User: The target is an archaeal NFACT RNA-binding domain-containing protein: MKFREILTDRGTIIFAGRNARNNEELVKQARKEEEVFHTDAPGSPFVNIKGKVCREDLKKAAIFCAAYSKDWKKNKSDIVVHRFKGKDIYKDTGMKIGTFGVKKLKSIKVKKKDIQEFLKRWEVI

The starting binder is a nanobody: QVQLQESGGGLVQPGGSLRLSCAASGFTFSSHWMSWVRQAPGEGREWVSDISKDGSETYYADSVKGRFTIARDNVKNTLYLLMDSLKSDDTAVYYCARGIVLSSDPGGKTYWGQGTQVTVSS

Here is the predicted structure of the unmutated complex.
């Protein structure tokens, strides 16, 4: 199953998982220094920026993550999104498919209006 | 069953100090990264600090770096957060977490304590 995909204005590819198994594939292919995103609430895609990033890419990926989250679908409000490196993701025995431990995370509050604007403007393949 | 119980919160003046504790039981404490997370009224949860399984690695959010110190005692199964130079922006409920766990499943389980209130007010 293919990831959701967008291309930023700078030409950077951003992937988002579609379901729990697809998120396993997304995390597996994330390179160790690459950025990964997930909402604070469960029911989120994992989102991965390929390659080097700029501040605008980070913002876009966080909005992308929030836009396809269950938190957004249910609440339609500002969403906290966590950011971490591929190397800081781990999987302990007993964690279900699509569930991971993370460390050294940073948090971004994504505004409702930015999610709404993203959904109007961007066609995600 | 996993149990995490925070204590040591309270009311303190700006510039003051507090020491938070988290008693852990129901799992092998030394086999897990531990974290502190906080939540101010009307806000989402904010990651504060991580500590590795053996305590050799520690990480801090920029907002608390240089003011807070995370520590653990794997013999007593206790996690600590030493908070110095407290500011009004530090007012929140502070939670101990057995590693931050993120899930694709909407019913995913998070292992948090009950929280301890820290209020920084003049």
């Amino acid at each position: 199953m293919k990831f959701r995909e967008i291309l930023t204005d700078r030409g950077t590819i951003i992937f988002a998982g579609r379901n729990a198994r697809n998120n396993e594939e997304l995390v597996k292919q994330a390179r160790k220094e690459e950025e990964v995103f997930h909402t604070d609430a469960p029911g989120s895609p994992f989102v991965n920026i390929k390659g080097k990033v700029c501040r605008e890419d980070l913002k876009k990926a966080a909005i992308f993550c929030a836009a396809y989250s269950k938190d957004w679908k249910k609440n339609k409000s500002d969403i906290v999104v966590h950011r971490f490196k591929g190397k800081d993701i781990y999987k302990d025995t007993g964690m279900k498919i699509g569930t991971f431990g993370v460390k050294k995370l940073k948090s971004i509050k994504v505004k409702k209006k930015d999610i709404q604007e993203f959904l109007k403007r961007w066609e995600v393949i | 069953q996993v149990q995490l119980q925070e204590s040591g919160g309270g009311l303190v003046q700006p510039g003051g100090s507090l020491r938070l504790s988290c008693a852990a039981s129901g799992f092998t404490f030394s086999s897990h990264w531990m974290s502190w997370v906080r939540q101010a009224p009307g806000e989402g949860r904010e990651w504060v600090s991580d500590i590795s399984k053996d305590g050799s690695e520690t990480y801090y959010a920029d907002s608390v770096k240089g003011r807070f110190t995370i520590a653990r005692d794997n013999v007593k199964n206790t996690l600590y957060l030493l908070m110095d130079s407290l500011k009004s922006d530090d007012t929140a409920v502070y939670y101990c977490a057995r590693g931050i766990v993120l899930s694709s499943d909407p019913g995913g389980k998070t292992y948090w304590g009950q929280g301890t209130q820290v209020t920084v007010s003049s």

How does it sit on the target?

Expert: Mainly through CDR3, where Ile100, Leu102, Ser103 and Ser104 form backbone hydrogen bonds with target Val102, Phe100, Gly43 and Gly98, respectively. In the framework, Arg45 forms a salt bridge with target Asp40, and Trp47 rests against target Lys104 and Leu105. Numbering is sequential along each chain, not by antibody convention. All structures and outcomes here are computed, and none is confirmed by experiment.

User: Binder Pro106, in CDR3, lies against target Gly43 and Lys70. True or false: p.Pro106Trp would favor binding over the starting baseline.

Expert: False; predicted binding is far worse. No reliable pose emerges, perhaps because the loop needs proline's rigidity or cannot house an indole.

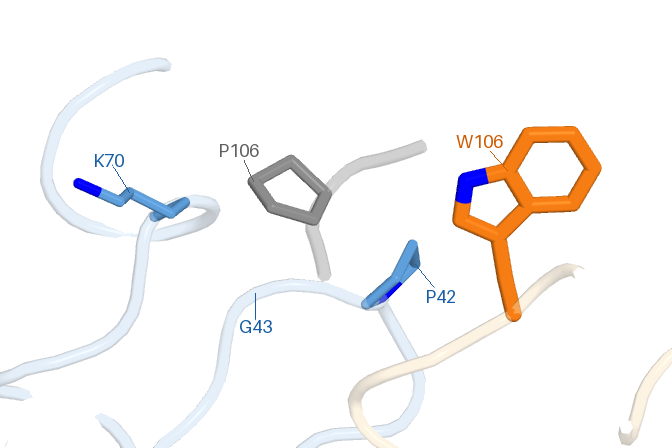
The p.Pro106Trp swap overlaid on the earlier pose, with the old side chain gray, the new one orange, and target Pro42, Gly43 and Lys70 blue. In every panel, a dashed line is a polar contact in that particular model; a bond that most other predictions lack is treated as absent in the text.

User: Neighbouring Asp105 grazes target Pro42 and Gly43. Would p.Asp105Arg bind better or worse than the baseline?

Expert: Far worse, by prediction. The binder cannot be placed with confidence; a long cation may suit this lysine-bearing surface poorly.

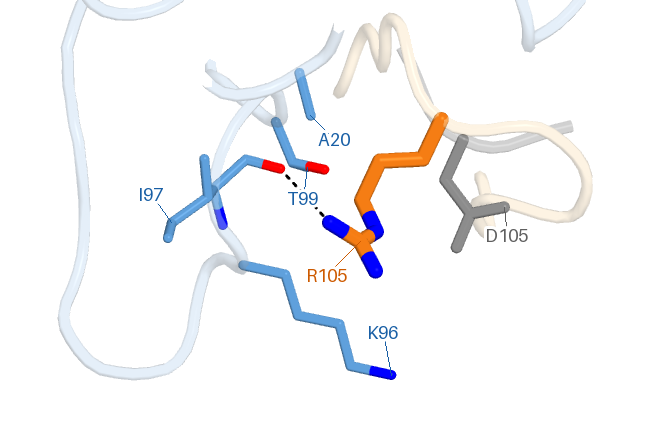
The p.Asp105Arg swap with target Ala20, Lys96, Ile97 and Thr99.

User: Can p.Asp105Ser, at that same lightly touching position, be regarded as beneficial?

Expert: No, it is predicted to be inconsequential, so aspartate stays. Serine keeps both glancing contacts, suggesting that a small side chain suffices without the negative charge.

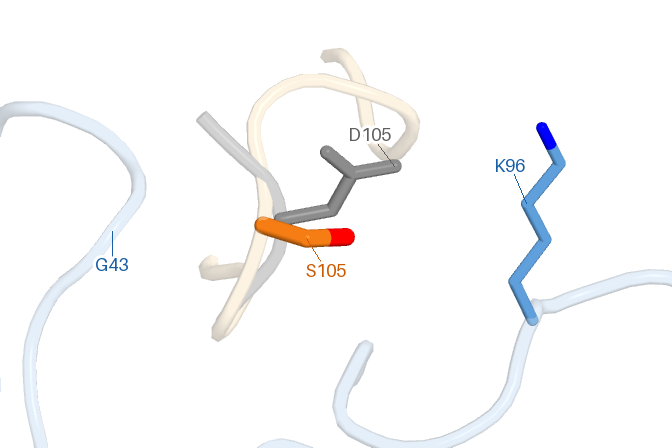
The p.Asp105Ser swap with target Gly43 and Lys96.

User: Back at the proline beside target Gly43 and Lys70, does p.Pro106Arg improve complementarity?

Expert: No, modelled binding worsens greatly, and the pose is uncertain. Like tryptophan, arginine adds bulk and frees the backbone, either of which could unsettle the loop.

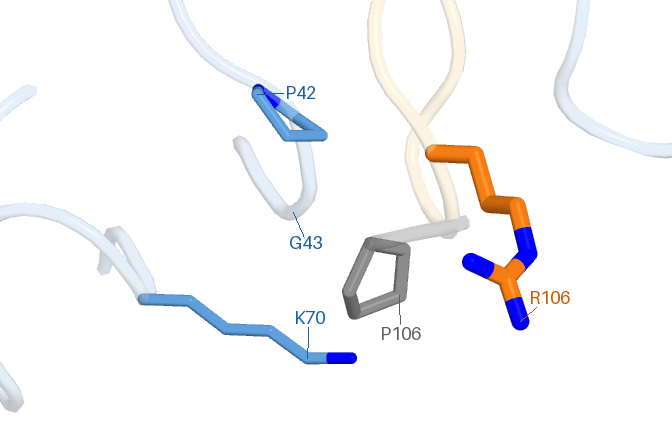
The p.Pro106Arg swap with target Pro42, Gly43 and Lys70.

User: The side chain of CDR3 Ile100 meets target Val102 and Leu105. Characterise the effect of p.Ile100Val.

Expert: Unfavourable: predicted binding suffers. There is no dependable pose to inspect, but losing a carbon may leave this hydrophobic patch underfilled.

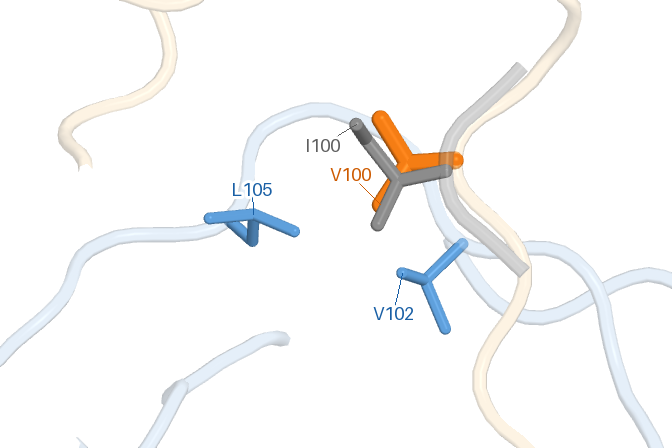
The p.Ile100Val swap with target Val102 and Leu105.

User: Suppose p.Ile100Leu were introduced against that same patch. What would happen?

Expert: Binding is expected to weaken, again without a trustworthy pose. Leucine matches isoleucine in size, so the patch probably selects for branching as well as volume.

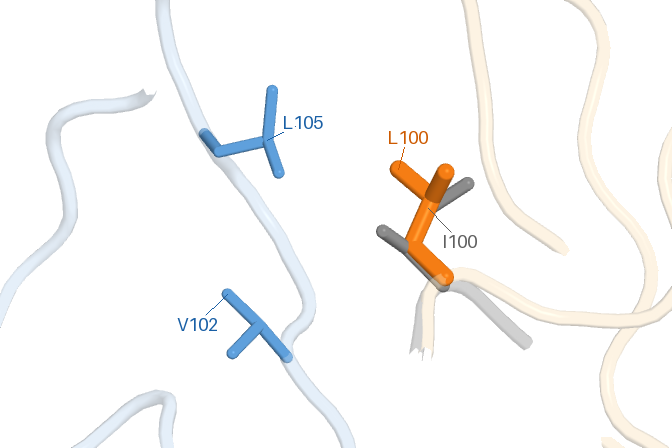
The p.Ile100Leu swap with target Val102 and Leu105.

User: CDR3 Gly107 has no consistent target contact. True or false: p.Gly107Asn would favor binding.

Expert: True, by prediction, and this design becomes the baseline. Asparagine finds no steady partner either, so contacts do not explain the gain. Replacing glycine might restrain the loop.

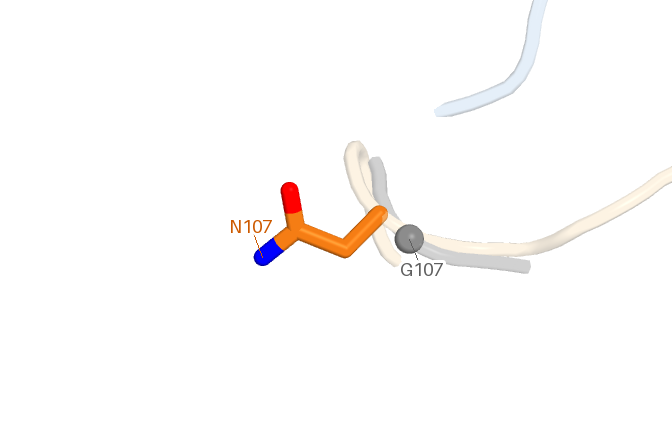
The p.Gly107Asn swap, with no target residue near enough to draw.

User: In this baseline, CDR1 Trp33 leans on target Tyr90 and Lys103. Would p.Trp33Arg bind better or worse?

Expert: Better, as modelled, and the swap is carried forward. Arginine touches both residues, despite sharing the lysine's charge. Meanwhile, target Lys104 loses its backbone hydrogen bond with binder Asp50 and its contact with binder Tyr59. These changes do not readily explain a gain, though a flexible side chain may fit here more easily.

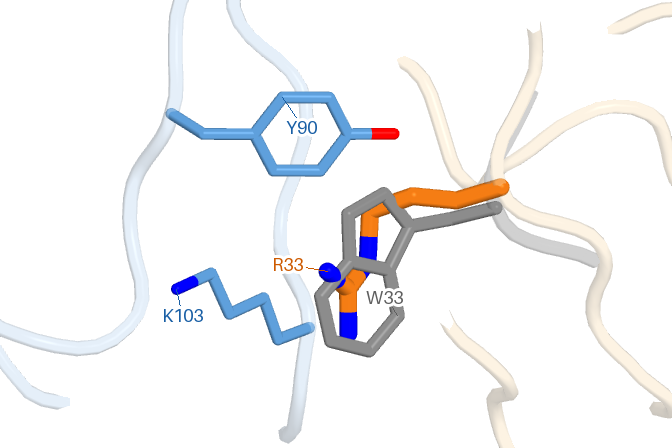
The p.Trp33Arg swap with target Tyr90 and Lys103.

User: CDR3 Val101 skims target Met95, Thr99, Phe100 and Gly101. Can p.Val101Thr be regarded as beneficial?

Expert: No, computed binding is about the same, and valine stays. The similarly shaped threonine keeps those light contacts, so a hydroxyl seems to matter little.

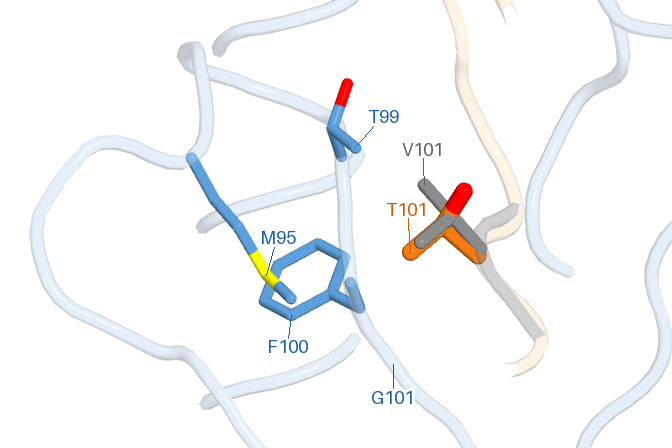
The p.Val101Thr swap with target Met95, Thr99, Phe100 and Gly101.

User: CDR3 Ser103 nestles against target Thr99 and hydrogen-bonds to it, while its backbone bonds to target His38 and Gly43. Does p.Ser103Leu improve complementarity?

Expert: No, predicted binding worsens sharply, leaving no convincing pose. Leucine lacks the hydroxyl and probably crowds a tight polar site.

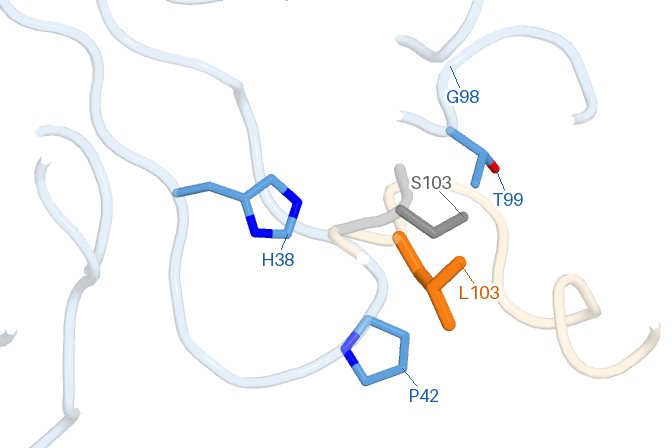
The p.Ser103Leu swap with target His38, Pro42, Gly98 and Thr99.

User: CDR3 Gly108 just brushes target Pro42. Characterise the effect of p.Gly108Ala.

Expert: Favourable: modelled binding improves, and the swap joins the baseline. Alanine makes the same faint contact, so the benefit may come from a less flexible loop.

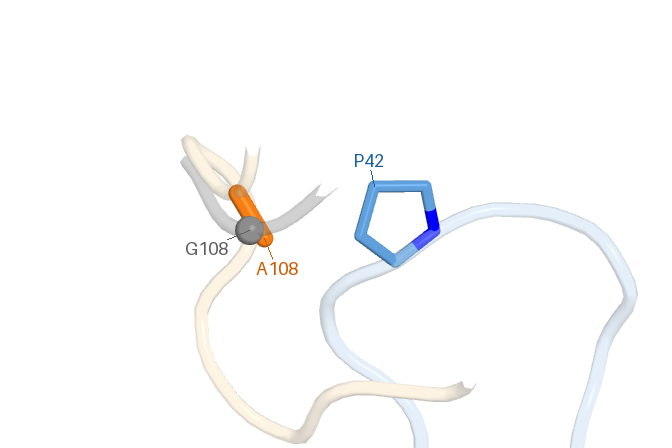
The p.Gly108Ala swap with target Pro42.

User: Binder Arg33 sits against target Tyr90 and the like-charged Lys103. Suppose p.Arg33Trp restored the original residue. What would happen?

Expert: Binding is predicted to weaken greatly, so arginine stays. Tryptophan touches the same pair, while binder Tyr59 loses its contact with target Lys103. Both directions of the swap favor arginine, although the cause remains unclear.

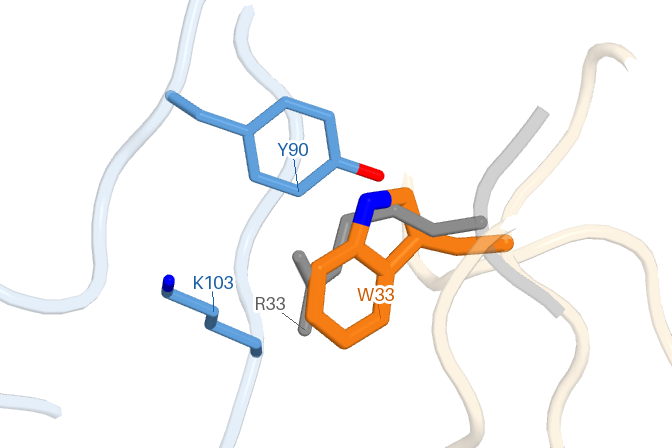
The p.Arg33Trp swap with target Tyr90 and Lys103.

User: CDR2 Lys53 forms a salt bridge with target Asp92. True or false: p.Lys53Tyr would favor binding.

Expert: False; it strongly disfavors binding in the prediction. Tyrosine makes no lasting target contact, and the lost charge pair is the likely cost.

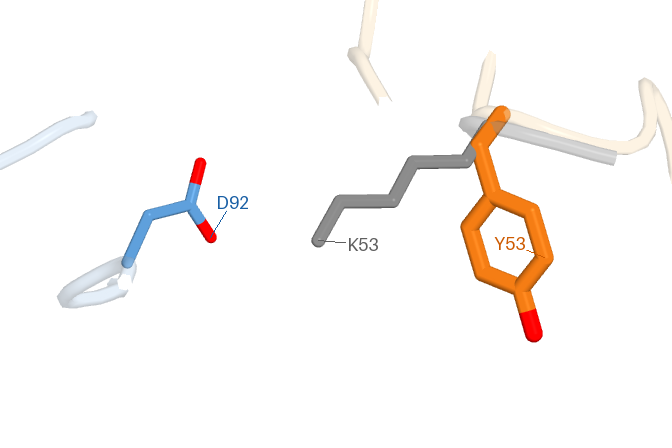
The p.Lys53Tyr swap with target Asp92.

User: Binder Pro106 still rests on target Gly43 and Lys70. Would p.Pro106Thr bind better or worse than the baseline?

Expert: Worse, as computed. Threonine only grazes target Pro42, Gly43 and Lys70. Since even a compact replacement loses ground, proline's ring probably supplies both fit and loop shape.

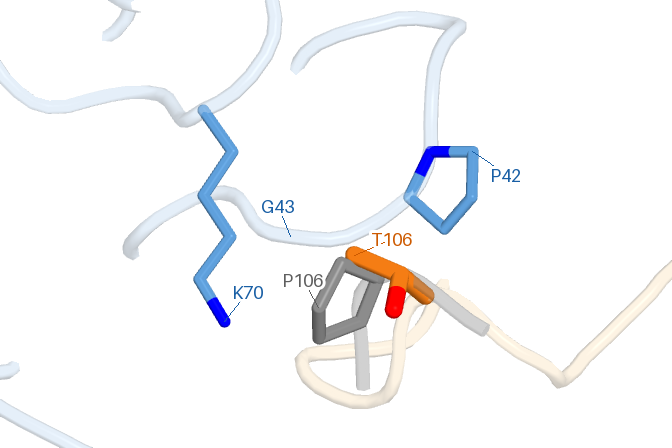
The p.Pro106Thr swap with target Pro42, Gly43 and Lys70.

User: CDR2 Asp50 now lies against target Lys103. Can p.Asp50Arg be regarded as beneficial?

Expert: No, it is predicted to be highly detrimental, with no well-defined pose. A larger, positive residue beside target Lys103, which already adjoins binder Arg33, plausibly brings crowding and repulsion.

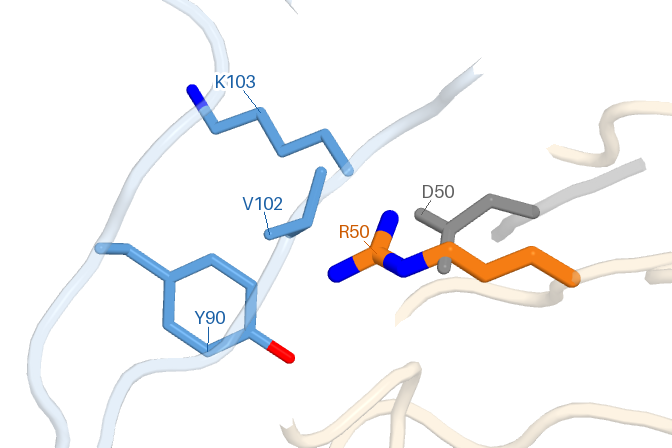
The p.Asp50Arg swap with target Tyr90, Val102 and Lys103.

User: Which design is best overall, and what does this target want from a binder?

Expert: The best is p.Trp33Arg+p.Gly107Asn+p.Gly108Ala, with a confidently modelled interface and far better predicted binding than the start: QVQLQESGGGLVQPGGSLRLSCAASGFTFSSHRMSWVRQAPGEGREWVSDISKDGSETYYADSVKGRFTIARDNVKNTLYLLMDSLKSDDTAVYYCARGIVLSSDPNAKTYWGQGTQVTVSS

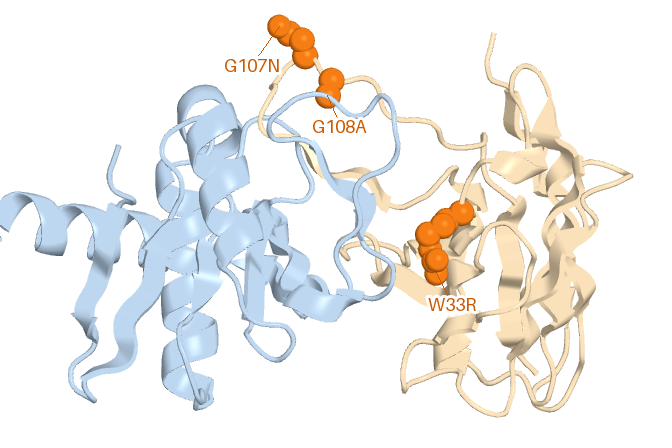
The whole final complex, with the target pale blue, the binder pale orange and the side chains changed by p.Trp33Arg+p.Gly107Asn+p.Gly108Ala as orange spheres.

The predictions favor a closely fitted CDR3: isoleucine at 100 against target Leu105, a small hydrogen-bonding serine at 103 against target Thr99, and proline at 106 against target Gly43 and Lys70. Binder Leu102 covers target His38, Phe46, Phe84 and Val102, while binder Ser104 bonds to target Asn23 and Gly98. These two, like framework Arg45 and Trp47, appear to support the interface, though no swap tests them.

Outside CDR3, the predictions favor arginine at binder position 33, lysine at 53 facing target Asp92, and aspartate at 50 beside target Lys103. At the interface's edge, they prefer binder Asn107 and Ala108 to glycines, and tolerate threonine at 101 and serine at 105. They argue against bulk at 103, arginine at 50 or 105, giving up the proline at 106 or the salt bridge at 53, and even valine or leucine at 100.